Side-chain recognition between a minibinder and ribosomal protein uL5

A methionine with a flexible, nonpolar side chain stood out among the lysines and asparagines along one stretch of this site. The target was bacterial uL5, a protein of the large ribosomal subunit, and its partner was a 93-residue minibinder.

Target sequence: MNNLLKQYREKIAPALMANFEYKNKMAVPNLNKIVINVGVGQALKDKEFIEAVVKTLERITGQRPVKTLAKKAISNFKIREGQIIGVMVTLRGAMMWDFVEKLVKITLPRVRDFRGISPKSFDKKGSYSLGLKEYICFPEISQDEVERLHGLQVNVVTTARTEAEGRALLTELGFPFKTEENK

Starting binder sequence: DDDDENDPDFRKARLLIIILLIIAIILAKKYGASEEKIEEVFNEFERLFVYYKFEHAYYKEEHGSDDGFLEELLKDVNFELFMEEIMKIILRQ

Co-folded model of the target and the binder:
């Protein structure tokens, strides 16, 4: 059993329930899914780069990603309908909890000059969006194997109803938010 | 999700939750619910599903299988409280 999952059930959920005075355990905010995306629209002819991104995401997450397609042509960027513009993976269940634990305990502390993640990147429903400029921070990736660096976007989808609930959930899970003093 | 074939109680629980969602949406429409209220009902059922998916993973780890999980769900007082809250949302003016 994932240690962070166990901590959530035994310590974090009860603390959130008391703090927000929920009457029903089902109202306590929890993680729903993690959506990881890499935009590859700028790699129009570079099939090898797109496949490398697929392999990288699979290695990081343990799950095979899908290629996302353009739904409409975008002439300003020479993108055609049906062209691959991204690589995406959605994590749920055990793989989600393993990824979140790795993200907060290993990956984020390895970011160069890390000062914390923005506390303002929540949507109105309490889901969070995080951009990582370089995937090399993940322990599965050797610096010696990296030839083309790219970023990735991590979307943490929660069952929160408000930004305050979502922030409280992620804070309790160990997400390292900036403080105003941590500039 | 279809990879949950080894979790027969959770499959039954998921089906029950989907059926209850359908009934709740039909009932909400009967009471003249706005699109916003219907979306609220959907969001509450999504929270319910996430809760029991999580509890199922914990139950399975503790017991070695999901045998008995559906019975535990049906006895859960929080499930009854959830359904009461859904009815309050549907009937709210």

All structures and outcomes here came from computer models, and none was checked by experiment.

In the starting complex, target M26 met binder L48, Y51 and Y52 from helix 2 and F82 from helix 4. The early part of helix 2 lay against target N32, T159 and R161, while its later turns reached target W97 and the helix bearing L5, Y8, R9 and E10. Each trial was made on the best design so far and compared with it.

1. F49M+A57L+E85D increased predicted affinity, and the variant became the best design so far. In helix 2, A57 had made no lasting contact, whereas leucine reached target L5, G93 and A94. Positions 49 and 85 stayed out of the interface. Elsewhere, binder D76 gained a salt bridge to target K25, while binder N78 lost its hydrogen bonds. The added nonpolar packing was a plausible cause, but no edit was tested alone.

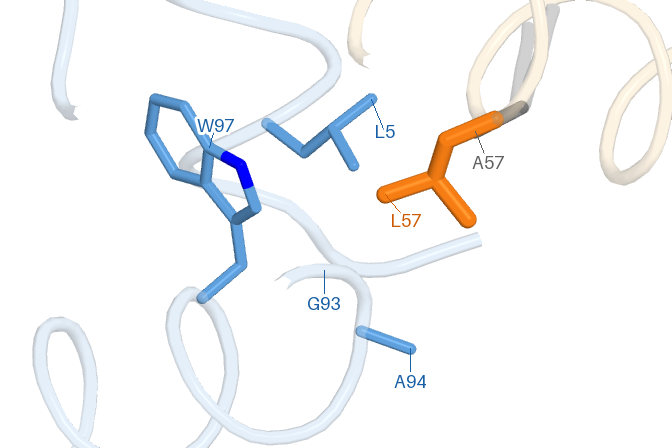
A57L beside target L5, G93, A94 and W97, with the old side chain in gray, the new one in orange and target residues in blue. The close-ups each come from a single predicted structure, whose polar contacts are dashed; the text goes by what most predictions agree on, which may be fewer bonds.

2. F54L sharply decreased predicted affinity and was discarded. From helix 2, the phenylalanine had rested against target L5, Y8, R9 and W97. Leucine kept only L5 and Y8, and binder E55 and L57 also lost packing. Nonpolar character alone seemed insufficient on a patch that the broad, flat ring could span.

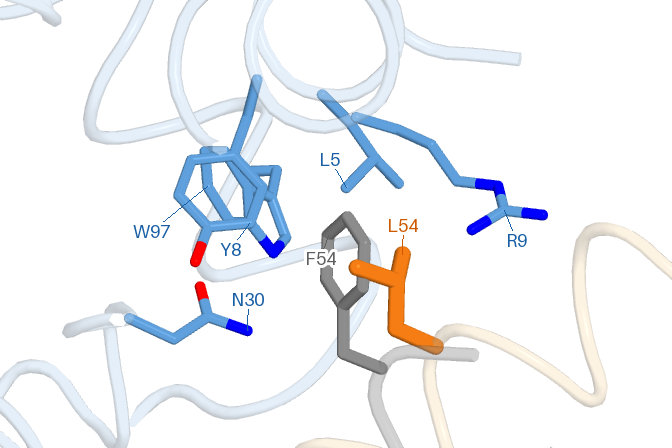
F54L among target L5, Y8, R9, N30 and W97.

3. Y51F+E55D+Y58E was strongly disfavored by the calculation. In helix 2, Y51 had touched target K25 and M26, E55 had paired with target R9, and Y58 had covered target M1, L5 and R9 while hydrogen bonding to E10. The variant could not be placed reliably, so its contacts were unknown and the loss could not be apportioned.

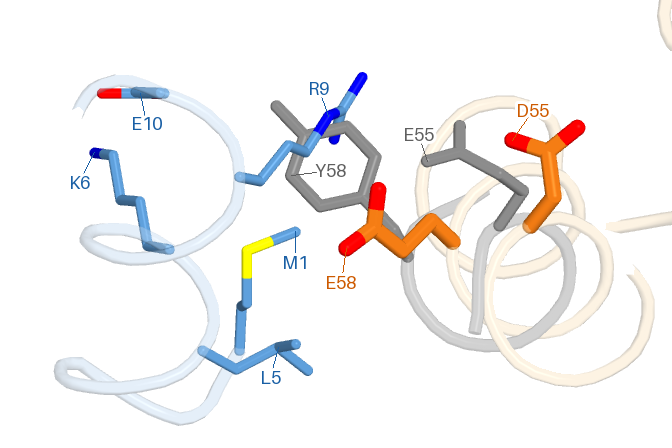
Y58E and E55D with target M1, L5, K6, R9 and E10.

4. With E44H+V50H+F54Y, predicted affinity was lower. Each of these helix 2 positions gave something up: H44 lacked the salt bridge to target R161, H50 kept target T159 but left N32, and Y54 kept target L5 and Y8 but left R9 and W97. The added hydroxyl may have displaced the ring, although any of the edits could have contributed.

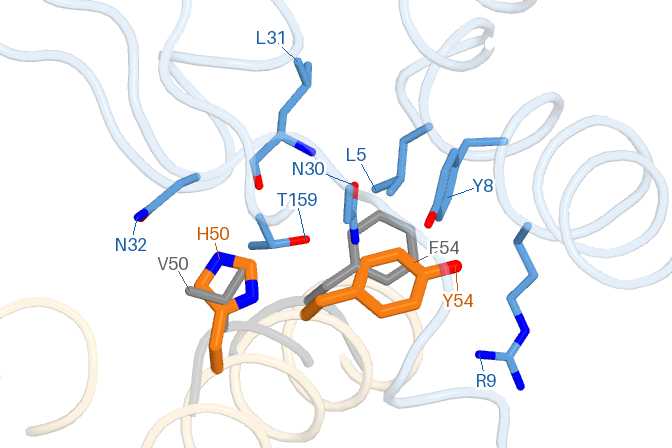
F54Y and V50H near target L5, Y8, R9, N32 and T159.

5. E44D+Y51R+F54Y was predicted to diminish binding greatly. It shortened the acid that had paired with target R161, replaced the ring beside target K25 and M26 with a positive charge, and again added a hydroxyl at binder position 54. Repulsion from K25 was conceivable, but there was no dependable complex in which to check it.

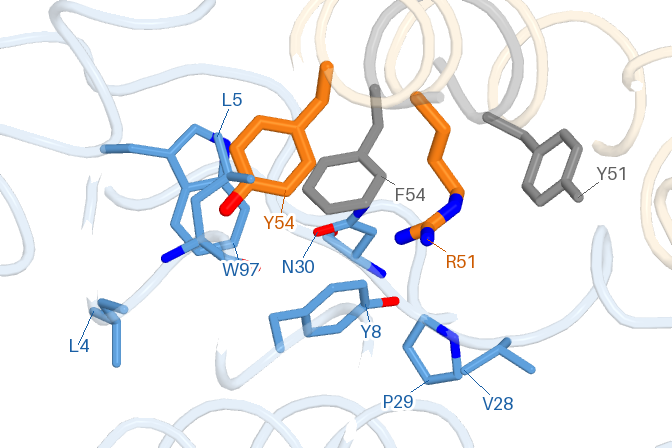
F54Y and Y51R, laid onto the earlier design's pose, near target L5, Y8, N30 and W97.

6. Predicted affinity was much lower after L57F+Y58E+E61R, late in helix 2. F57 retained target L5 and A94 but not G93, and R61 still touched target M1. E58 formed a salt bridge with target R9 but gave up the tyrosine's contacts with target M1, L5 and E10. The new ion pair apparently could not offset the combined changes.

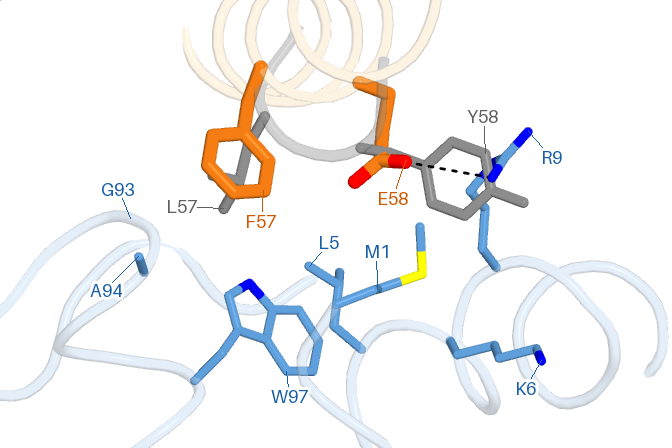
Y58E and L57F with target M1, L5, R9, G93 and A94.

7. F82Q caused a large decrease in predicted affinity. The phenylalanine had reached from helix 4 to target M26, and with glutamine no trustworthy binding arrangement emerged. Aromatic rings pair well with the polarizable sulfur and nonpolar carbons of methionine, and a polar amide was probably a poor substitute.

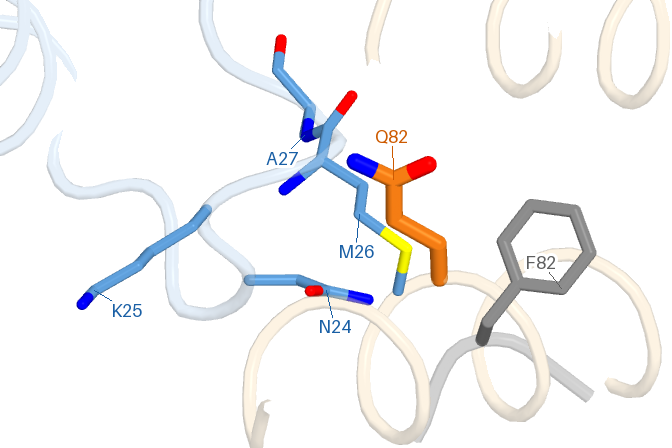
F82Q, superimposed on the earlier design's pose, beside target N24, K25, M26 and A27.

8. L48I left predicted affinity essentially unchanged and was not adopted. Both isomers lay against target M26 from helix 2. This contact appeared to tolerate different branching when size and nonpolar character were preserved.

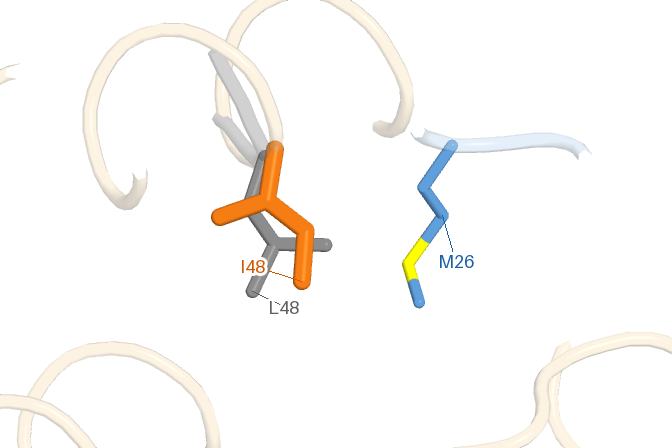
L48I next to target M26.

9. The calculation heavily disfavored R47P+L48F+E61D. R47 had lain along target T159 and R161 and hydrogen bonded to the T159 backbone, whereas proline only grazed target M26 and R161. F48 and D61 kept their respective target partners, M26 and M1. Proline, which lacks a backbone NH, may also have strained helix 2, although its effect was not isolated.

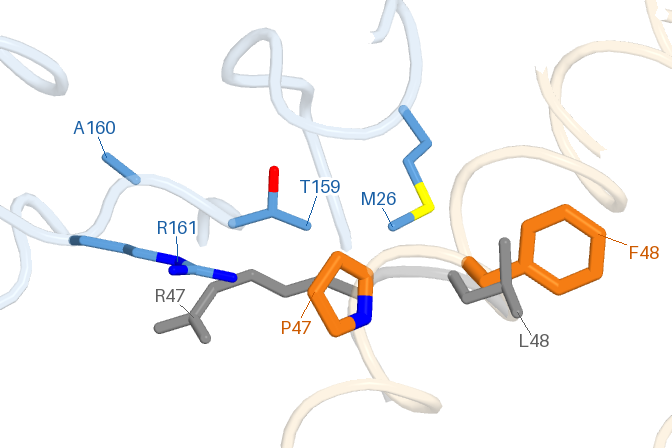
R47P and L48F with target M26, T159, A160 and R161.

10. L48V+E55D+L81M gave far lower predicted affinity. It shortened the helix 2 side chains facing target M26 and R9 and altered a helix 4 residue that had only brushed target K23 and N24. Insufficient reach was a possible explanation, but the binder's placement was too uncertain to show it.

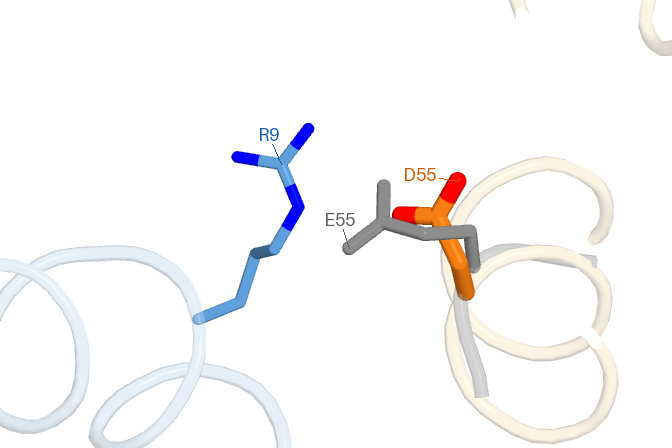
E55D, overlaid on the earlier design's pose, with target R9.

11. E55D+Y58K+L81P was predicted to diminish binding severely, and it yielded no reliable pose. The edits shortened the acid paired with target R9, put a positive charge in place of the ring beside that arginine, and introduced proline into helix 4. Each was a possible liability. As in trials 3 and 10, E55D came with other edits, so its own cost remained unknown.

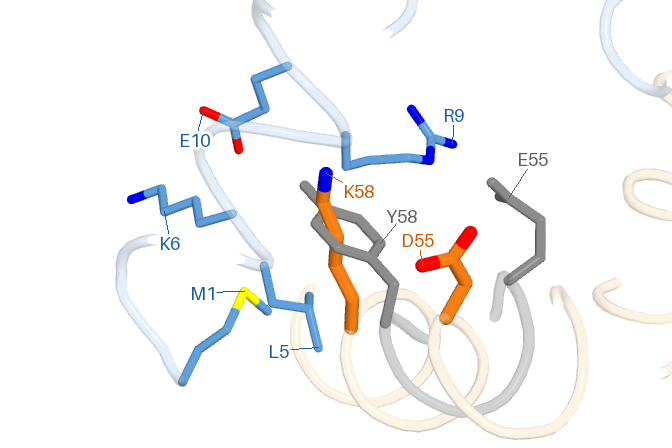
Y58K and E55D, laid onto the earlier design's pose, near target M1, L5, R9 and E10.

12. I25L was predicted to boost binding and was carried forward in the best design so far. Neither side chain at this helix 1 position made sustained contact with the target. Binder N78 regained a backbone hydrogen bond to target N24, while binder V77 left target M26. These shifts did not clearly explain the gain, which may have arisen from packing within the binder.

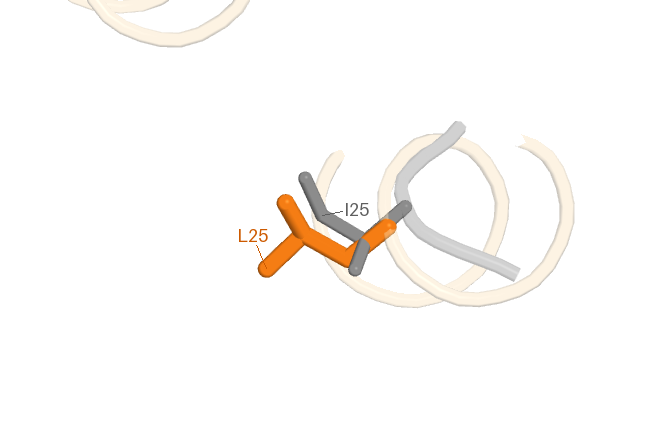
I25L, with no target residue near enough to be drawn.

13. With F82A, predicted affinity decreased steeply. Trimming the helix 4 side chain to a methyl group removed the ring that had met target M26, and the model found no convincing complex. Since both polar glutamine and small, nonpolar alanine fared badly, loss of the ring's bulk was the likeliest shared cause.

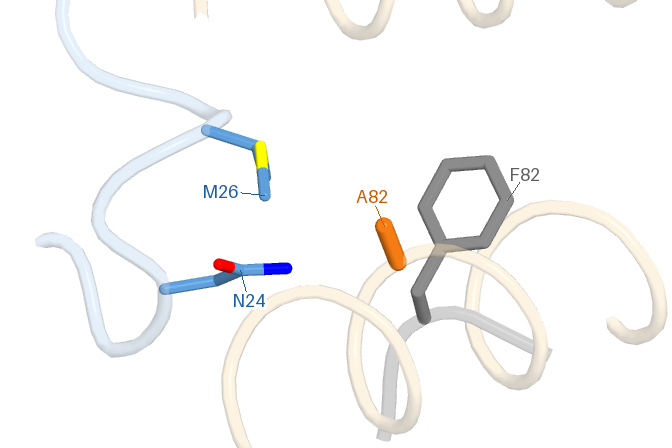
F82A beside target N24 and M26.

14. Y52L+S65N+L70Y made little difference to predicted affinity and was not retained. These positions, in helix 2, a loop and helix 3 respectively, had no persistent target contact before or after. Binder V77 and L81 gained packing while binder E46 and D76 lost polar interactions, changes that may have been minor or may have offset one another.

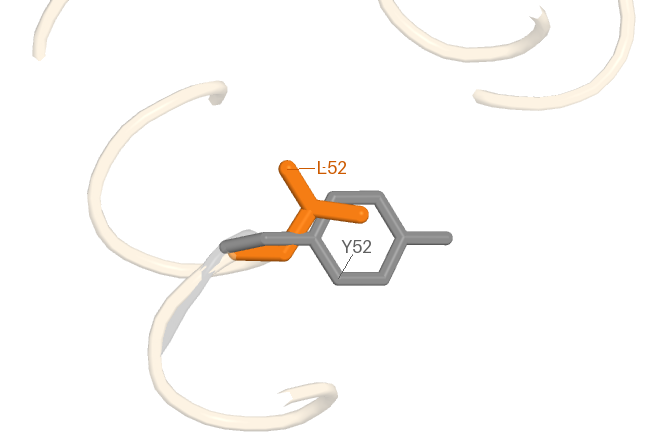
Y52L, with no target residue within drawing distance.

15. E46N lowered predicted affinity. The helix 2 glutamate had hydrogen bonded to N32 in a target strand, which the shorter, neutral asparagine scarcely reached. Binder R47 also lost its packing against target T159, and binder D76 its salt bridge to target K25. The length or charge of glutamate probably helped it accept the hydrogen bond.

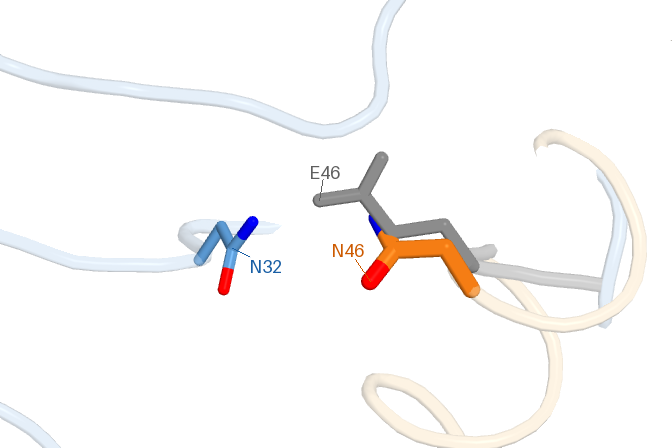
E46N with target N32.

16. E84K was strongly disfavored by the calculation. Neither residue at this helix 4 position engaged the target steadily, so direct contacts offered no explanation. Among the shifts elsewhere, binder R47 ceased packing against target T159 and binder D76 lost target K25, while binder N78 gained contact with that lysine. The charge reversal may have disturbed the binder itself or its attraction to a largely basic site.

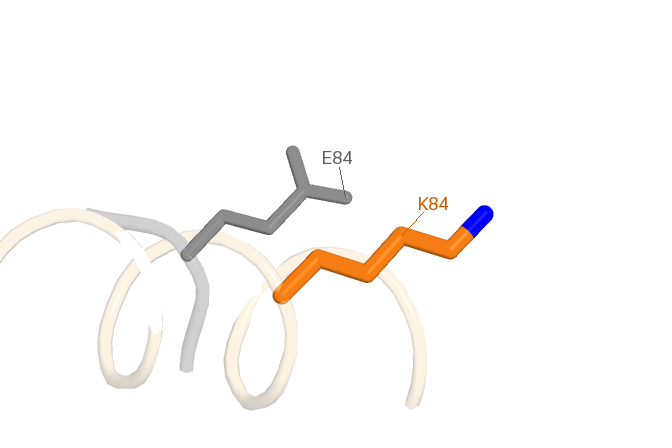
E84K, with no target residue close enough to appear.

17. Predicted affinity decreased with Y51Q. The helix 2 glutamine still touched target M26 and gained a hydrogen bond to target N30, but it lost the tyrosine's packing against target K25. Binder F82 also left M26, and binder E46 lost its hydrogen bond to target N32. The ring may have helped to seat neighboring contacts in a way that a flexible amide could not.

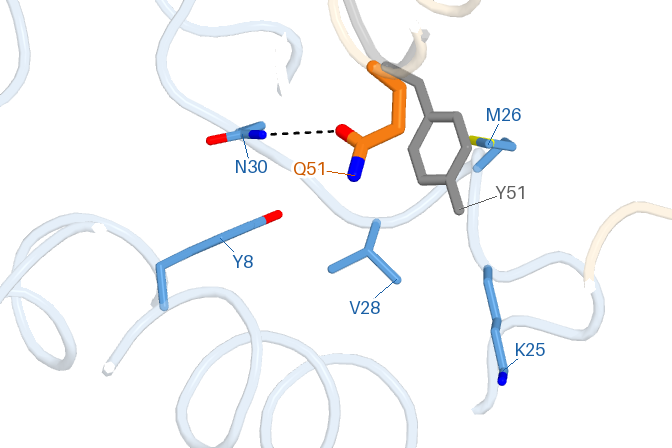
Y51Q among target Y8, K25, M26, V28 and N30.

18. Y58E, made alone, gave much lower predicted affinity. The tyrosine had spread across target M1, L5, R9 and E10 and hydrogen bonded to E10. Glutamate offered only a salt bridge to R9, while binder E55 lost its own bridge to that arginine and binder L57 left target L5. The new acid thus seemed to replace an existing ion pair at the cost of broad packing, and it may also have contributed to the losses in trials 3 and 6.

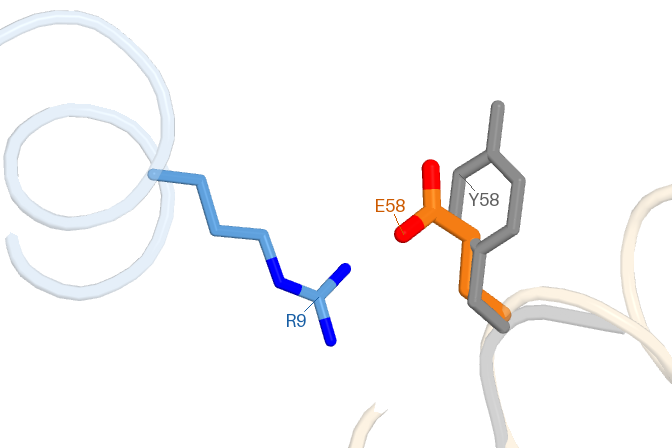
Y58E with target R9, the old binder laid onto the new pose.

The best design overall was that of trial 12, which carried I25L+F49M+A57L+E85D. Its predicted affinity was far higher than that of the starting binder, and its interface was modelled with confidence.

Final binder sequence: DDDDENDPDFRKARLLIIILLIIALILAKKYGASEEKIEEVFNEFERLMVYYKFEHLYYKEEHGSDDGFLEELLKDVNFELFMEDIMKIILRQ

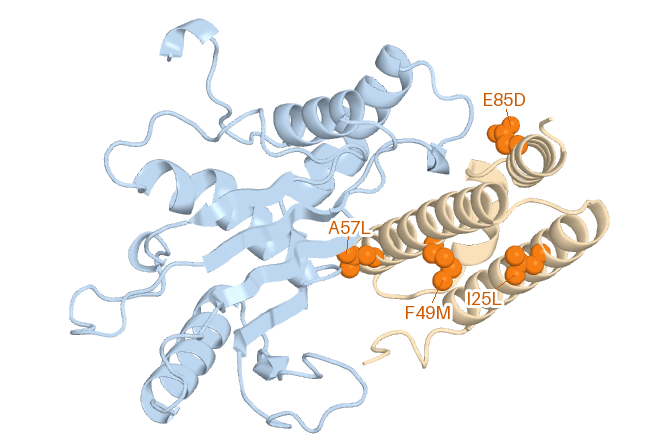
The whole final complex, with the target in pale blue, the binder in pale orange and the side chains that differ from the start as orange spheres.

Taken together, the predictions favored aromatic and aliphatic coverage of two target regions. Around target L5 and R9, they preferred phenylalanine to leucine at binder position 54 and tyrosine to glutamate at 58, both by wide margins. Leucine at 57 extended this coverage to target G93 and A94, although its benefit was seen only alongside other edits. Around target M26, they favored phenylalanine at binder position 82 and tyrosine at 51, and accepted either leucine or isoleucine at 48.

At the polar contacts, the calculation preferred glutamate to asparagine at binder position 46, facing target N32. The best design also kept E44 against target R161, R47 against target T159 and E55 against target R9, though these were changed only in combination. Away from the interface, leucine was favored over isoleucine at binder position 25, and glutamate over lysine at 84. The predictions argued against reversing that charge, against shrinking the interface rings, and against trading them for polar side chains even when a new hydrogen bond or salt bridge resulted. With less certainty, they also disfavored shortening binder E55 and placing proline in the contacting helices.